Designing a minibinder against PTS galactitol transporter subunit IIB

Target sequence: MGIRKNILVACGTAIATATIVAGKLKEFLKKHGIEANVIQCRFTEMDYYIKTLGKIDLIITTAGFPERKDIPILNGVPFISGIGREELEKKILEILKSS

Starting binder sequence: SIEEKYERYQFKKAYKLEKIFDKEYIEKVLNYNGGEGEELKKKVLKSIEKRMKKEMKEAHKEFEEYIKNNQ

In silico complex, binder last:
């Protein structure tokens, strides 16, 4: 395939935590050879990116859960805690391979 | 389910910690006038990550004990 995926790492106000999660996600994607744009944004910016990029394949959130049913959303906290990280990574792969 | 309760607890705890650590990040990194922000940013974020990881692991143990004691 070769089509680049678009992933949002979304937060309310917590810039530091979202930055950490975005870094961990980029590391994971590189390890698995997945080409993706990882865009860090606030919940208030999500509609802008969805409209301008045309397709968002996945949203990762760290603290808070935007109410959205059209795009898969996963809890990114395991990238920080290490607890449940393998399950999170498995879900990410399932979503990105089926999109 | 217990997994759903843990996930909710994990989010709630992470939310509280994020507010504390974001204030620290703003104070130490965003308000800093030194001009060498990228290395400072990396150092502060690494410190926050380490401490948040520790707090979340401790919270996970506390939640497991709570569930065990309230079955």

All structures and binding outcomes here are computed predictions, not experimental measurements.

Round 1. What does M56Y, in the binder's second helix, do?

Result: The mutation is predicted to be tolerated, with no real gain, and the starting design remains the running best. Methionine touches target S81, while the larger tyrosine also reaches V77 and I80. Binder Q10 loses target V77, however, which may offset the wider coverage.

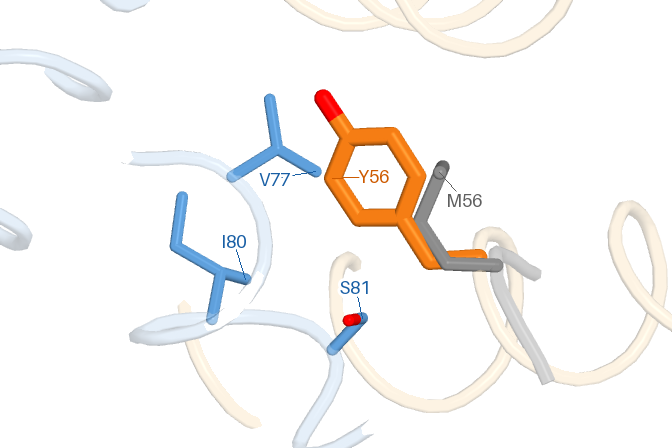
M56Y beside target V77, I80 and S81, with the old side chain gray, the new one orange and target residues blue. Throughout, dashed lines are the polar contacts of just the one model drawn; some don't hold up in repeat predictions, and the text doesn't count them.

Round 2. How does E18Y, in the first helix, fare?

Result: The modelled interface is about as good as before, so the mutation is not kept. Tyrosine lies against target A14, T17 and T62, as glutamate does, and adds a hydrogen bond to the T62 backbone. A negative charge seems dispensable here.

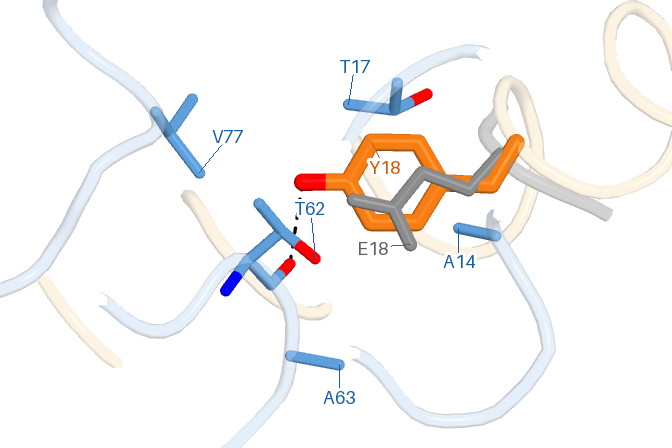
E18Y with target A14, T17, T62, A63 and V77.

Round 3. What follows from Y25F, which removes a hydroxyl in the first helix?

Result: The change is computed to be neutral and is left behind. Tyrosine rests on target A16, whereas phenylalanine finds no lasting partner. Binder L30 and M56 pick up target I15 and V77 respectively, perhaps compensating.

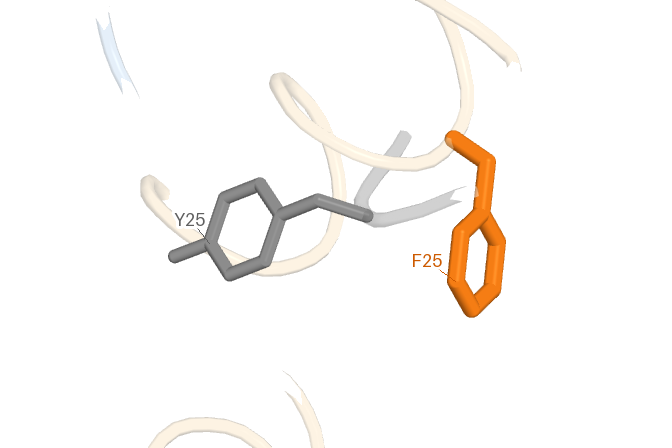
Y25F, with the old binder overlaid on the new pose.

Round 4. What happens with Q10S/D22I/L45V/M56I?

Result: The variant underperforms badly in silico and cannot be placed reliably on the target. Isoleucine cannot make binder D22's side-chain hydrogen bonds to the backbone of target I15 and A16. The shorter S10 and V45 may also fall short of target N75 and I20. No single cause is isolated.

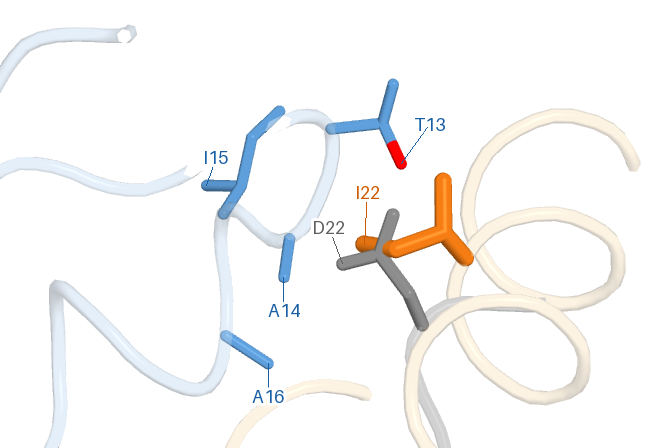
D22I with target T13, A14, I15 and A16.

Round 5. What comes of A14F, in the binder's first helix?

Result: The binder is predicted to bind much more tightly and becomes the running best. Alanine reaches only target V77, but phenylalanine spans T17, T62, V77 and I80. The ring probably fills a largely nonpolar space that a methyl group leaves empty. Binder E18 also gains hydrogen bonds to the backbone of target G12 and T13.

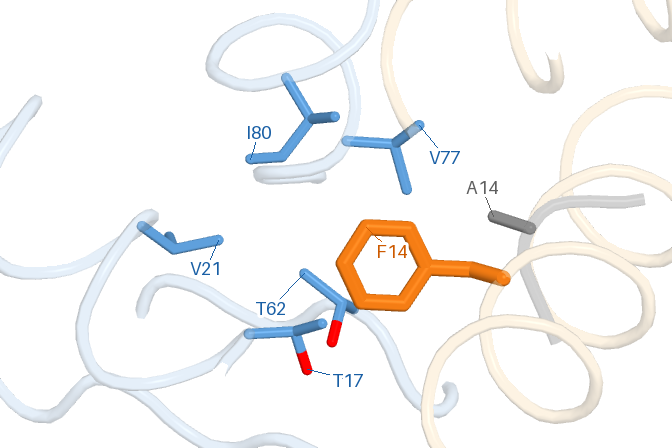
A14F with target T17, V21, T62, V77 and I80.

Round 6. How does E7I/F14L/D22F/I48Y compare with the running best?

Result: It is predicted to be severely damaging, leaving no dependable binding mode. Leucine replaces the ring lying over target V77 and I80, and F22 cannot repeat aspartate's hydrogen bonds to target T13 and A16. Either could matter, as could a bulkier residue 48 against target I20.

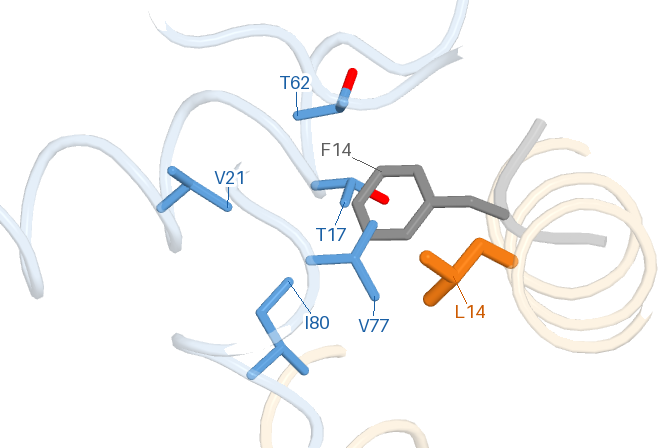
F14L with target T17, V21, T62, V77 and I80.

Round 7. What is the effect of the charge reversal E18K?

Result: The modelled interface deteriorates sharply, and the binder's placement becomes uncertain. Glutamate hydrogen-bonds to target G12, T13 and T17, partly through their loop's backbone. Since tyrosine was tolerated earlier, size alone is an unlikely cause. This site may instead disfavor a positive charge.

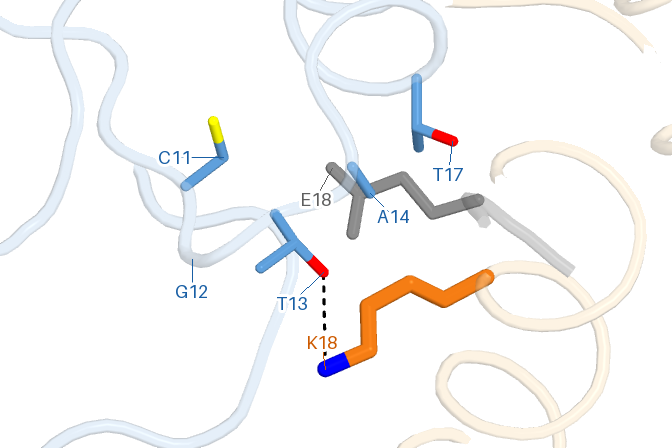
E18K with target C11, G12, T13, A14 and T17.

Round 8. Where does F14K/Y25F/L45F/I48L lead?

Result: The combination is computed to be highly unfavorable, with no convincing complex. Lysine puts a charge where binder F14 meets target V77 and I80, a plausible penalty. Binder L45 and I48 both contact target I20, so their replacements may contribute.

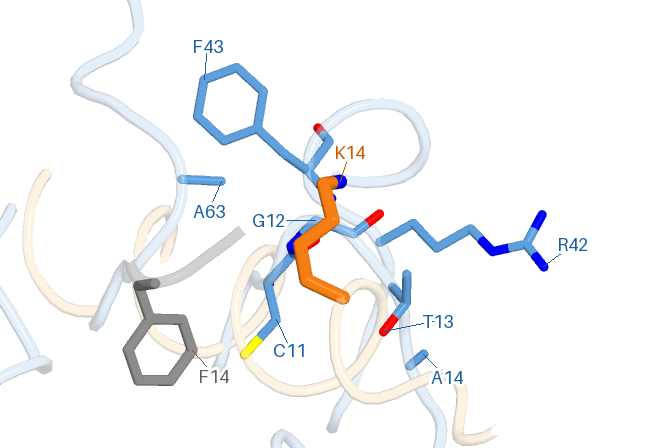
F14K overlaid on the earlier design's pose, with target C11, G12, T13, A14, R42, F43 and A63.

Round 9. What about Q10E/F11I/I48R/K53G?

Result: Predicted binding is far weaker, and the model settles on no trustworthy arrangement. Binder F11 covers target T62 through F65, N75 and V77, which branched isoleucine may fit poorly. Arginine brings charge toward target I20, while glycine removes the side chain touching I80 and S81 and may loosen the binder's helix.

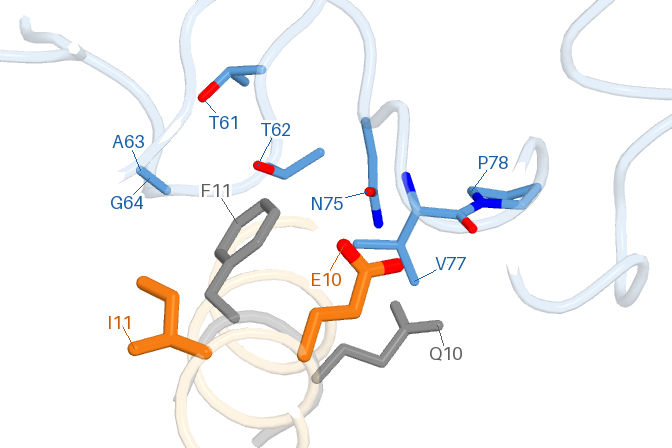
F11I and Q10E overlaid on the earlier design's pose, with target T61, T62, A63, G64, N75, V77 and P78.

Round 10. How does the binder respond to Q10G/E18Q/M56L/H60N?

Result: It underperforms heavily in silico, without a reliable docked position. Glycine deletes the side chain bonded to target N75, and residue 18 loses its charge. The residues touching target S81 and I83 change too, so the blame cannot be assigned.

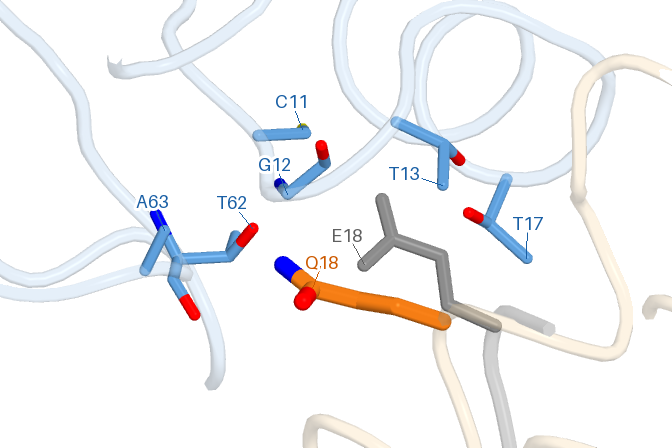
E18Q overlaid on the earlier design's pose, with target C11, G12, T13, T17, T62 and A63.

Round 11. What does E7Y/Y15F/D22E/L45I bring?

Result: The variant is predicted to bind more weakly and is dropped. Binder residue 7 loses target F65, residue 15 shifts from G12 to A63, and residue 45 trades I20 for T19. Binder Q10 also releases target N75 and V77. E22 still bonds to the target backbone, so the lost contacts are likelier causes.

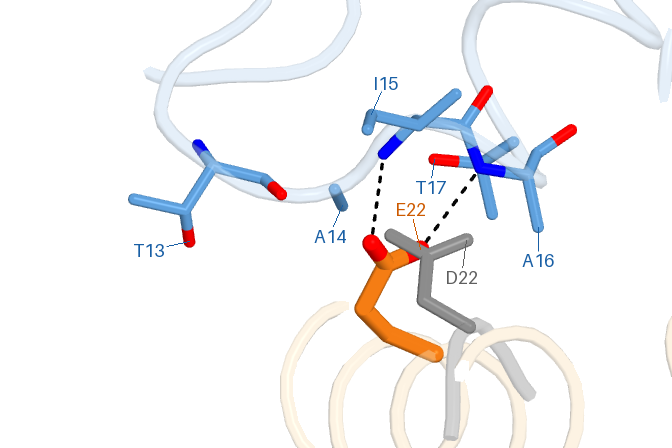
D22E with target T13, A14, I15, A16 and T17.

Round 12. How does Q10R/Y15A/E18S/D22W perform?

Result: It is predicted to be tolerated without benefit, so the running best stands. Binder R10 leaves target N75 and V77 for P78 and the I83 backbone, while binder E7 takes up bonding to N75. A15 loses target G12, and S18 retains only T17. W22 lies along target A14 to A16 and bonds to the T13 backbone. Gains and losses may cancel.

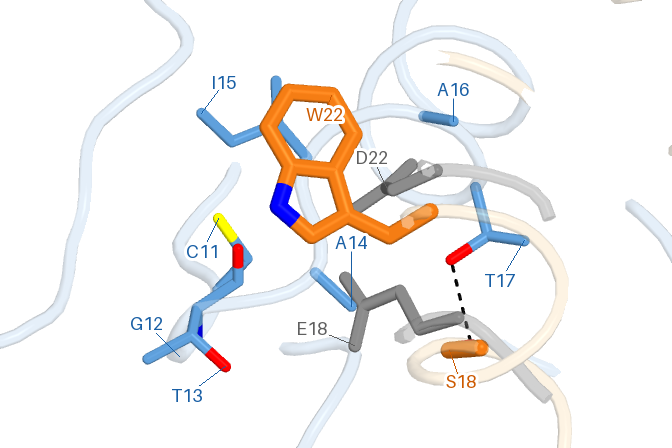
E18S and D22W with target C11 through T17.

Round 13. What does E18S do alone?

Result: Predicted binding is essentially unchanged, and the mutation is not adopted. Serine gives up glutamate's hydrogen bonds and simply touches target T17, while binder D22 gains a bond to the target I15 backbone. Those glutamate bonds thus seem expendable, supporting the inference that lysine's charge was the problem in round 7.

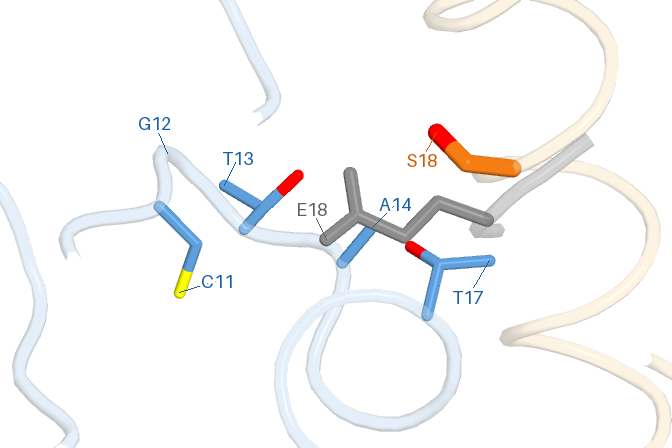
E18S with target C11, G12, T13, A14 and T17.

Round 14. What happens with E7L/E49M/K57Q?

Result: The set is computed to be strongly unfavorable, and no credible complex emerges. Methionine cannot form binder E49's salt bridge with target K24, one possible cause. The binder residues touching target F65 and I83 change as well, so the bridge's importance is unproven.

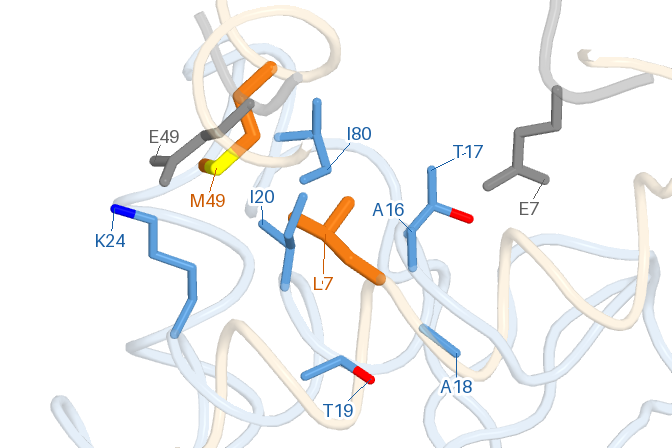
E49M and E7L overlaid on the earlier design's pose, with target A16, T17, A18, T19, I20, K24 and I80.

Round 15. How does Q10E/N33K/E36S fare?

Result: It is predicted to be advantageous and becomes the running best. Like glutamine, binder E10 bonds to target N75 and touches V77, and binder E7 now bonds to N75 too. Positions 33 and 36 sit in a binder loop with no persistent target contact. The added bond may help, but no one mutation can be credited.

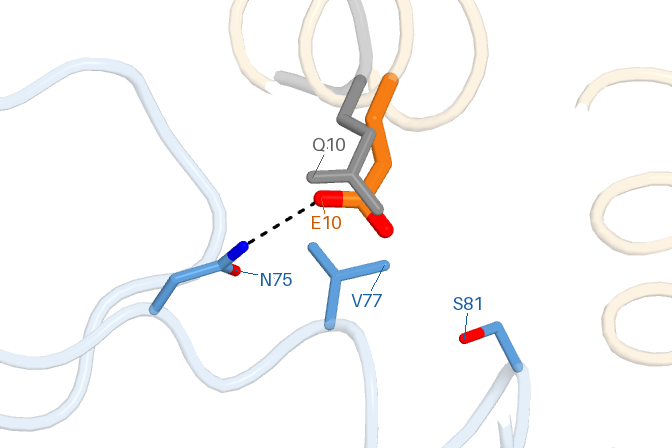
Q10E with target N75, V77 and S81.

Round 16. What follows from F14A/Y25F/Y32E/H60D?

Result: The modelled interface deteriorates greatly, and the binding mode is unresolved. Alanine undoes the ring's coverage of target T17, T62, V77 and I80. Yet the starting design docked with alanine there, so other changes probably contribute, perhaps the aspartate introduced beside nonpolar target I83.

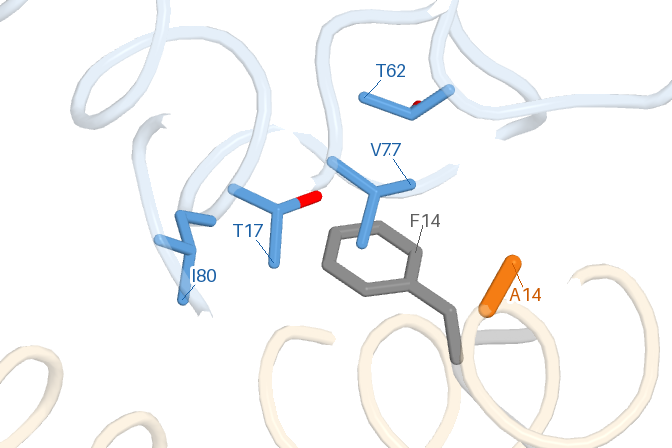
F14A overlaid on the earlier design's pose, with target T17, T62, V77 and I80.

Round 17. What comes of F11M/Y15S/E18S/D22E?

Result: The variant outperforms the running best in silico and replaces it. Flexible M11 keeps phenylalanine's target partners except F65, S15 grazes target T62 and A63, and S18 preserves the hydrogen bond to T17. The longer E22 adds contact with target A14 and bonds to the backbone of I15 as well as A16. That may help, though D22E also appeared in round 11's weaker predicted binder, and the contacts do not single out a cause.

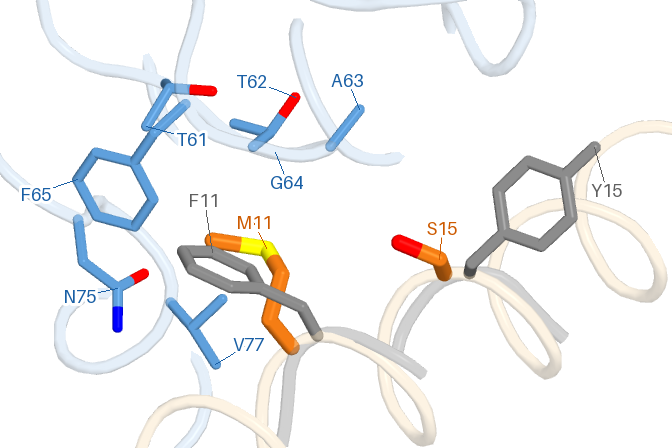
F11M and Y15S with target T61 through F65, N75 and V77.

Round 18. What does M11L/E22I/I48Y/M56Y do?

Result: It is predicted to be very damaging, with no reliable placement, and is discarded. Isoleucine removes the carboxylate bonded to the backbone of target I15 and A16. Leucine may fit target T62 to G64 less well, and Y48 may crowd I20. M56Y was tolerated alone earlier, making it a less likely cause.

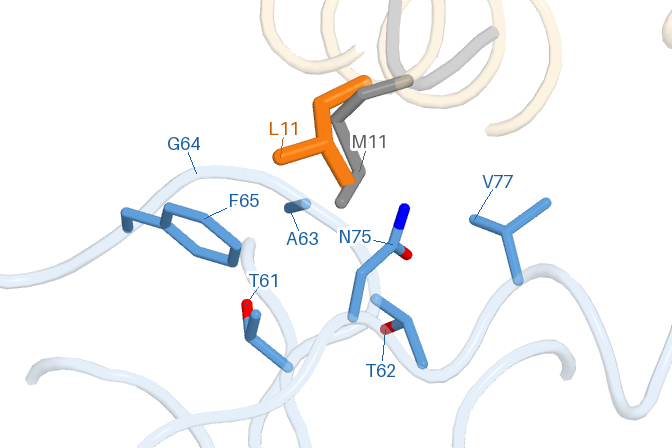
M11L with target T61 through F65, N75 and V77.

The best design overall comes from round 17. It carries Q10E/F11M/A14F/Y15S/E18S/D22E/N33K/E36S and is predicted to bind far more tightly than the start, with a confidently modelled interface.

Final binder sequence: SIEEKYERYEMKKFSKLSKIFEKEYIEKVLNYKGGSGEELKKKVLKSIEKRMKKEMKEAHKEFEEYIKNNQ

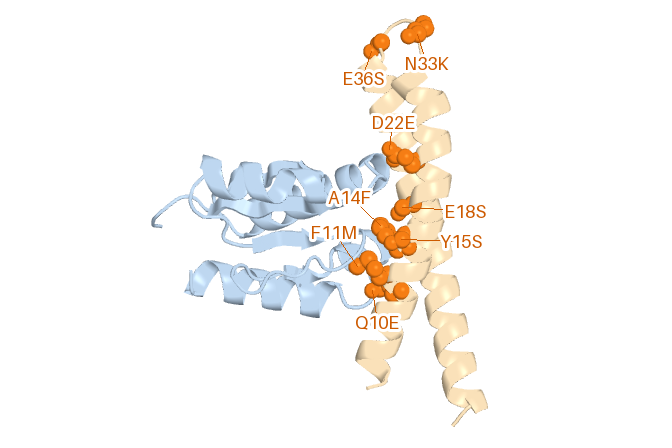
The final complex, with the target pale blue, the binder pale orange and side chains that differ from the start as orange spheres.

The predictions most clearly favor an aromatic ring at binder position 14, against target T17, T62, V77 and I80. Beside it, they favor methionine or phenylalanine at 11 over target T62 to G64, and glutamates at 7 and 10 bonding to target N75. Position 22 suits a side chain that hydrogen-bonds to the target backbone around I15 and A16, usually a carboxylate. Position 18 accepts serine, glutamate or tyrosine.

In the binder's second helix, the favored design keeps nonpolar L45 and I48 on target I20, M52 on I80 and E49 paired with K24, while K53, M56 and H60 line target S81 and I83. Of these, only position 56 was tested alone.

The predictions argue most directly against lysine at 18. More tentatively, because the evidence comes from combined mutations, they disfavor replacing the ring at 14, putting purely nonpolar residues at 22, altering I48 or removing the charge at 49.